Designing a minibinder against a Weissella soli acetyltransferase

A lone tryptophan sits among the strands, helices and loops that form our site on a GNAT family acetyltransferase from Weissella soli. We start with a 78-residue minibinder and mutate it, comparing each design with the best so far, the template. Every structure and binding outcome here is a prediction, with no affinity measurement behind it.

The target: MTTLIEQLDLGEHIELREMTPDQKIEVKVALMGAADYFNEFEGGVNLSDAAVTHLFANHLLGIYANGAIIGLVSLAEPTVSSWYIDTFFVIEQWREQKVATKVITALKNVGHDRAIEQLELQVIQPNVTAHMFLFKQGFKMQRVVPEWQNQAGEIYPLDIMALTIE

The starting binder: MSAFDEFLERREREARESGDPFGLVRSRINVSDDDDITPEQVREFEKGQREATAVLSPDNQEEYMRLMTEAFEEAMKL

Folding the sequences together gives this model.
Amino acid sequence: MTTLIEQLDLGEHIELREMTPDQKIEVKVALMGAADYFNEFEGGVNLSDAAVTHLFANHLLGIYANGAIIGLVSLAEPTVSSWYIDTFFVIEQWREQKVATKVITALKNVGHDRAIEQLELQVIQPNVTAHMFLFKQGFKMQRVVPEWQNQAGEIYPLDIMALTIE
Amino acid sequence: MSAFDEFLERREREARESGDPFGLVRSRINVSDDDDITPEQVREFEKGQREATAVLSPDNQEEYMRLMTEAFEEAMKL
């Protein structure tokens, strides 16, 4: 179990807040705001209670702007010194405004203080904008899972990337 | 096999054994903040992708690189 981030101010009215299962409606709002990703790569947005409940299996953080949810980021701990980022998106309206940059910077700072050495994640291969962002943040391509199948049965290469926290 | 690989395999096995289709979704990553990408950054990005896919058969690697280049050119409107 990870006791990570209850609340963290990222500046410019952006903050991270730990989410709890009674906030399912806010999670659904965030998911709807990223429908472009889910429609393109996952076969649609899944707003079922079961799907939302599954997100809470990790440490789920809401990304907030002026008190309104604008994205999600979640962490799991494959080891005592690494964080796996299972979920990380910003809703379409808030992209290109340095929100994701602030989140990565905060995770690196908090991770450093907690002796976390690696951030690890997986990106669907054709999502080039996510790849470029993560590469510029310091994530490096490690390997590919060549035939990953999504919920709709579609096959994509799934790229594993990692960032070393110095 | 890395600890991260063991972690991913365990999660996949658990989702399959429980019949939980939502546990098989391994990526919900969609972020962007960059205004500009330089030709040098594109070159370094492509180099990393080529190195990481070198274990694929030559035909599969060529197709991987073609799809990535096509998606990149579409996103950058080249």

What happens if we combine F22R and I37G, both in binder loops? The predicted loss is large. F22 lay against target N46, A51 and H54, and I37 against target M132 and K136; now the binder cannot be placed reliably. The added charge or the missing hydrophobic side chain could be responsible.

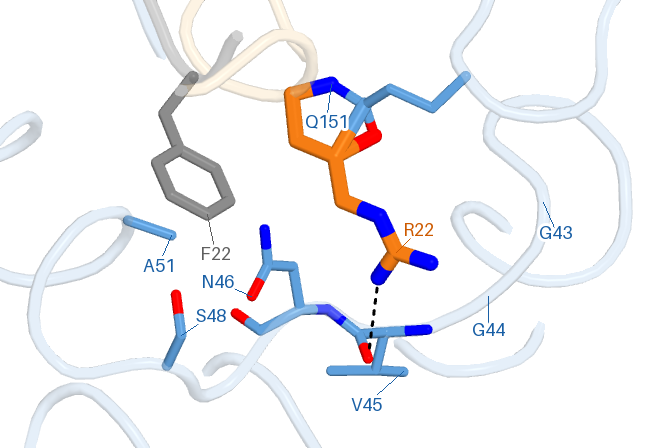
F22R near target N46 and A51, with the old side chain gray, the new one orange and target residues blue. Each close-up shows one of several predicted models, with close polar atoms joined by dashes; the discussion ignores those that don't recur across predictions.

How about I29M, in the binder's strand, with the loop mutation D36Y? This pair is predicted to bind far worse, again without a dependable pose. I29 nestled among target I85, T87, F88 and V123, while binder D36 made a backbone hydrogen bond to target K136. Flexible methionine may fit poorly, but we cannot separate the mutations.

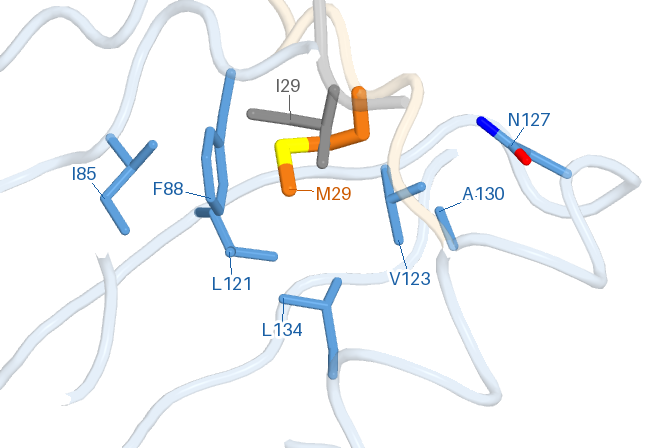
I29M among target I85, F88 and V123.

And N30G, next along the strand? It is predicted to be neutral, so the template stays. Asparagine's contacts with target Y37 and N127 disappear, but glycine keeps the backbone pairing with target F88 and extends it to V90, perhaps compensating.

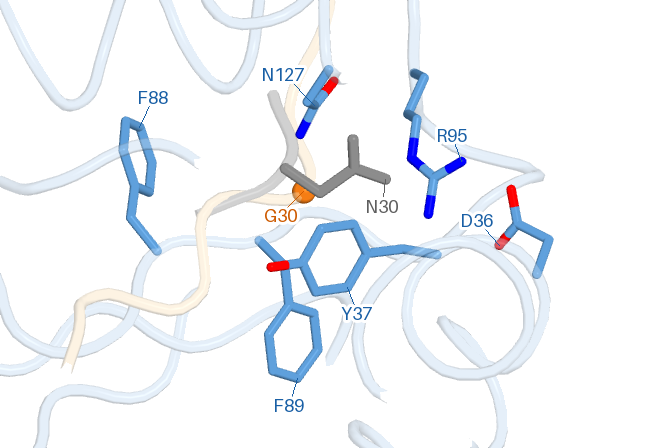
N30G near target Y37, F88 and N127.

Suppose we try N30D, with M68F in the third helix? The modelled interface improves, and this becomes the template. Aspartate keeps asparagine's contacts and adds a salt bridge to target R95, despite the like charge of target D36 nearby. F68 retains methionine's contacts with target Q125 and H131 and also reaches V128. Either could supply the gain.

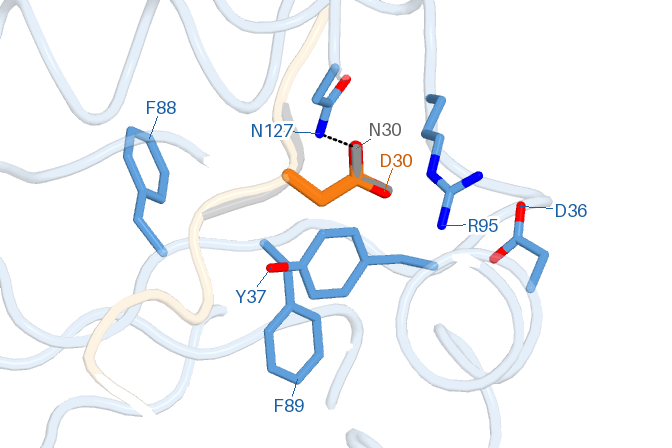
N30D near target D36, R95 and N127.

What does F4L do in the first helix? It outperforms the template in silico and is carried forward. Leucine still touches target P78, Y84 and E120 but gives up I160, while binder S2 gains a hydrogen bond to target R143. A smaller hydrophobic group may let the helix settle better.

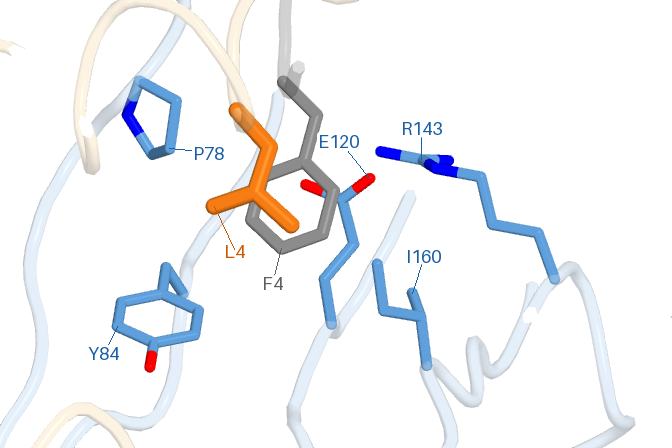
F4L beside target P78, Y84 and E120.

Now, A3I and F7Y in the same helix? Together they are predicted to be deleterious. Isoleucine rests on target P78 and T79, which alanine only grazed. Tyrosine keeps phenylalanine's contacts with target A76 and P78, adds Y84 and hydrogen-bonds to N58. These added contacts do not explain the loss.

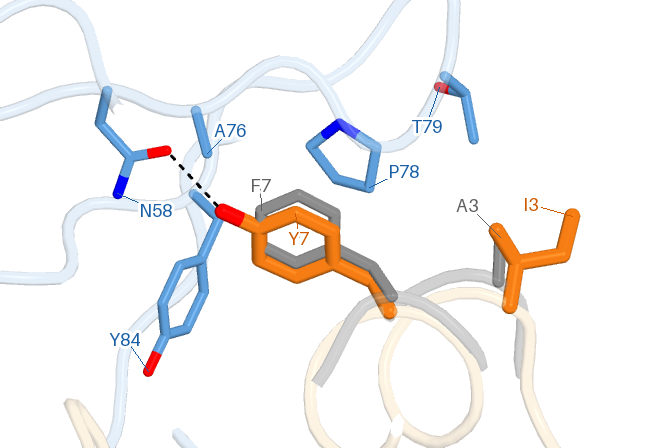
F7Y and A3I near target N58, A76, P78 and T79.

What would you expect from R26A, in the loop before the strand? It brings a large predicted loss. Alanine still touches target W148 and L158, but the backbone hydrogen bonds to target Y84 and Q122 vanish, and binder I29 loses some packing. Since alanine has the same backbone groups, arginine's side chain probably holds the loop in position.

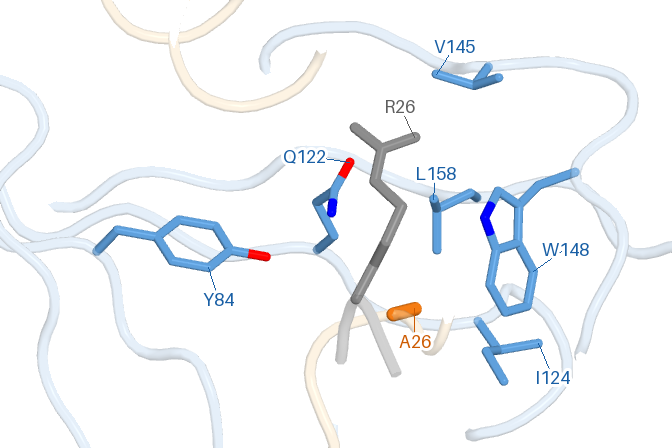
R26A near target Y84, Q122, W148 and L158.

Where does I29V take us? The modelled interface deteriorates. Isoleucine reached target I85, T87, F88 and L121; valine, one carbon shorter, keeps only L121. It apparently underfills this largely hydrophobic pocket.

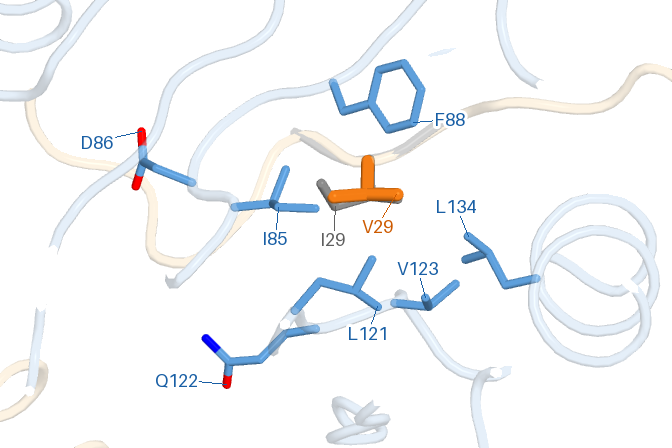
I29V among target I85, F88 and L121.

Does I37L, back in the loop, make a difference? The prediction is essentially unchanged, and we keep the template. Leucine adds target F135 and K136 to isoleucine's contact with M132, while binder Q41 loses K136. Either hydrophobic shape seems acceptable.

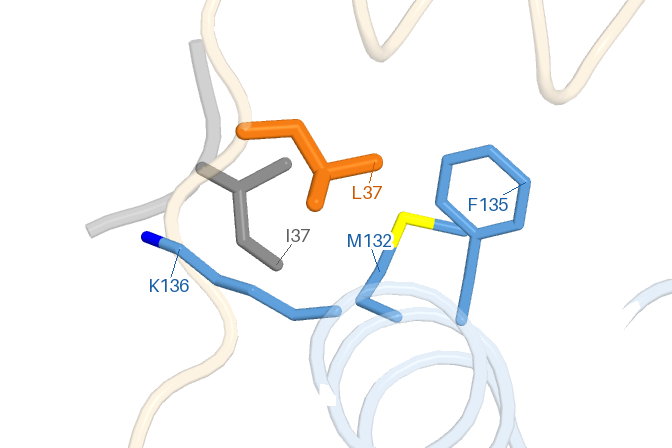
I37L beside target M132, F135 and K136.

What of Q41E in the second helix? It is predicted to be neutral and is not kept. Packing against target K136 becomes a salt bridge, whose attraction may be offset by the cost of stripping water from the charges.

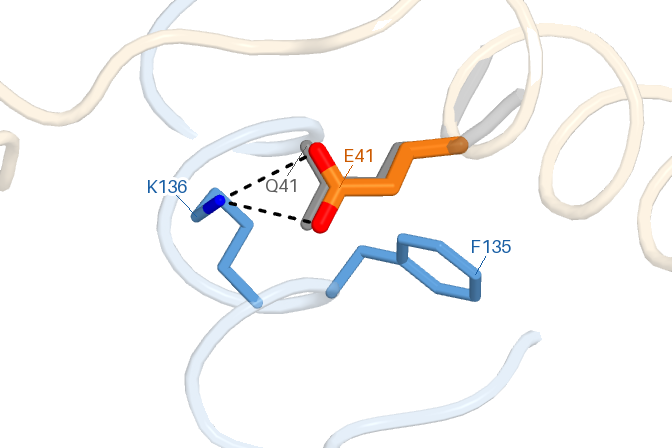
Q41E near target F135 and K136.

How does the loop mutation F22N fare? It gives a predicted gain and joins the template. Phenylalanine by now only brushed target N46, whereas asparagine hydrogen-bonds to it and sits against target A51 and H54. A small, neutral polar group seems to suit this partly polar patch.

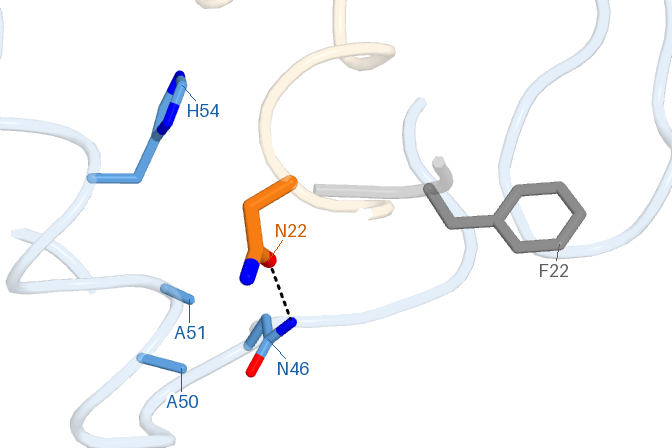
F22N near target N46, A51 and H54, with the old binder laid onto the new pose.

And V25Y, in that same loop? It underperforms in silico. Valine scarcely met target E42 and W148; tyrosine leans on E42, but binder N22 loses target N46 and H54, and binder R11 loses its salt bridge to target D86. The bulky ring probably displaces its neighbours.

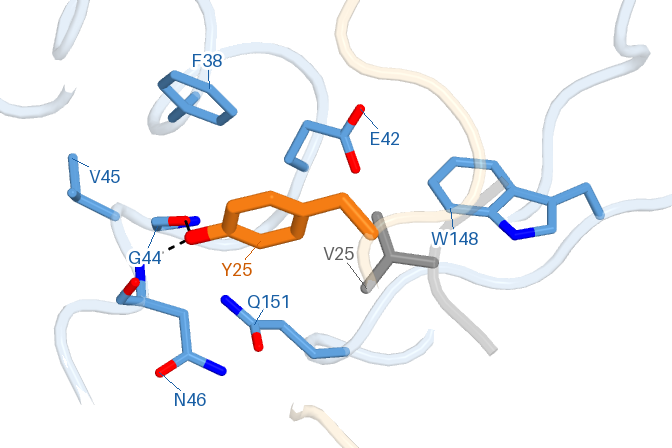
V25Y near target E42 and W148.

What does Q41E do on the updated template? Again it is predicted to bind about as well, and is left out. The salt bridge to target K136 replaces glutamine's packing, while binder I37 loses touch with that lysine.

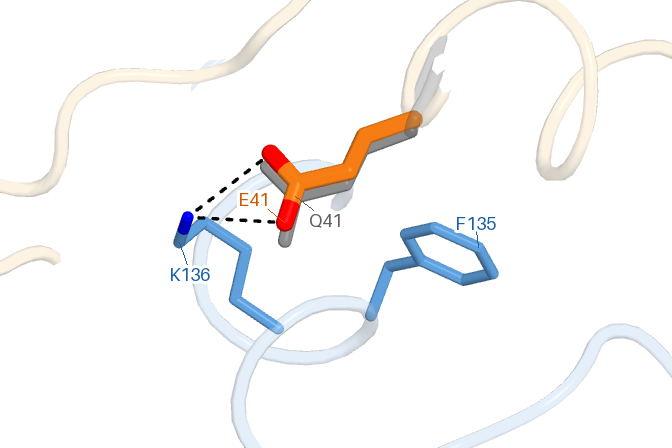
Q41E beside target F135 and K136.

Suppose Q41E comes with the loop mutation D34G? There is no clear predicted change, so the template stands. E41 again pairs with target K136. Glycine keeps aspartate's backbone hydrogen bond to target E96 and sheds both its repulsion and its packing there, effects that may cancel.

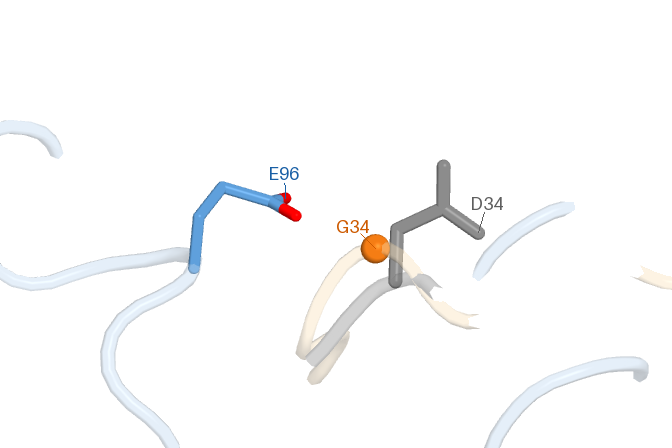
D34G beside target E96.

What about L67F in the third helix? It is predicted to bind far worse. Leucine hardly reached target Q125; phenylalanine presses on Q125, P126 and V128. Binder A71 shifts from P126 to V128, binder A75 loses V128, and binder F45 loses target M141. The ring may push the helices out of position.

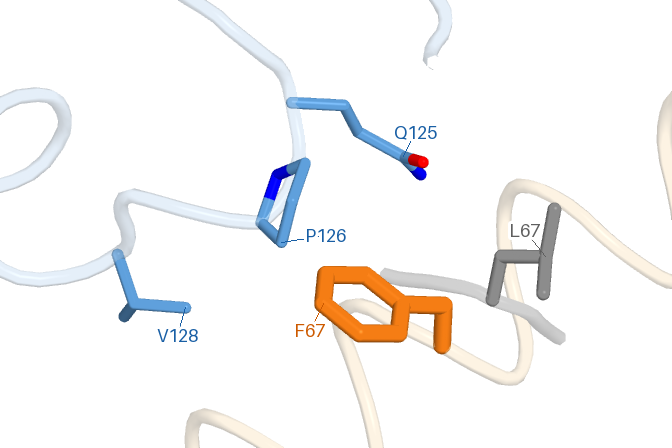
L67F against target Q125, P126 and V128.

And L4T, in the first helix? It is predicted to be deleterious. Threonine keeps leucine's contacts with target Y84 and E120 and adds a hydrogen bond to E120, yet binder L24 and R26 lose backbone hydrogen bonds to target W148 and Q122, respectively. This position may need a medium-sized nonpolar side chain to seat the binder.

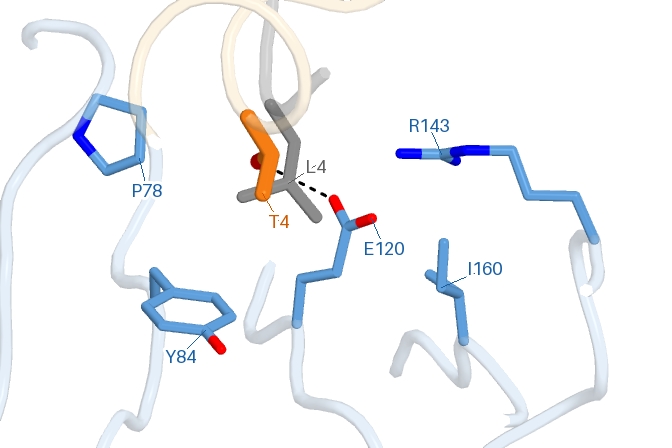
L4T beside target Y84 and E120.

The best design overall carries F4L, F22N, N30D and M68F. It is predicted to bind far better than the starting binder, with a confidently modelled interface.

Its sequence: MSALDEFLERREREARESGDPNGLVRSRIDVSDDDDITPEQVREFEKGQREATAVLSPDNQEEYMRLFTEAFEEAMKL

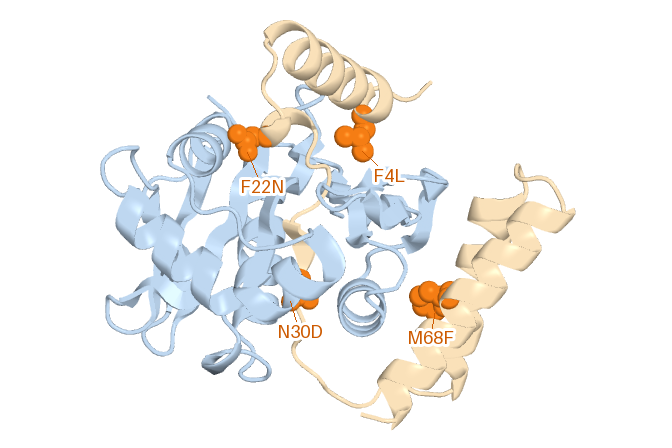
The final complex, with the target pale blue, the binder pale orange and side chains that differ from the start as orange spheres.

So what does this target want? The predictions favor a binder strand paired with target D86 and F88, with isoleucine at binder position 29 filling the neighbouring pocket and arginine at 26 supporting the loop beside target Q122 and W148. Throughout, binder R28 pairs with target D86, D33 hydrogen-bonds around target K98 to T101, and Y64 meets target Q125 and D159, though none is tested by mutation.

On the binder, they also favor leucine at 4 against target Y84, asparagine at 22 facing target N46, and, as a pair, aspartate at 30 near target R95 with phenylalanine at 68 on target V128 and H131. Position 37 accepts isoleucine or leucine, and a salt bridge from 41 brings no predicted benefit. They argue against shortening 26 or 29, threonine at 4, and aromatic bulk at 25 or 67, where a new local contact comes at the expense of contacts elsewhere.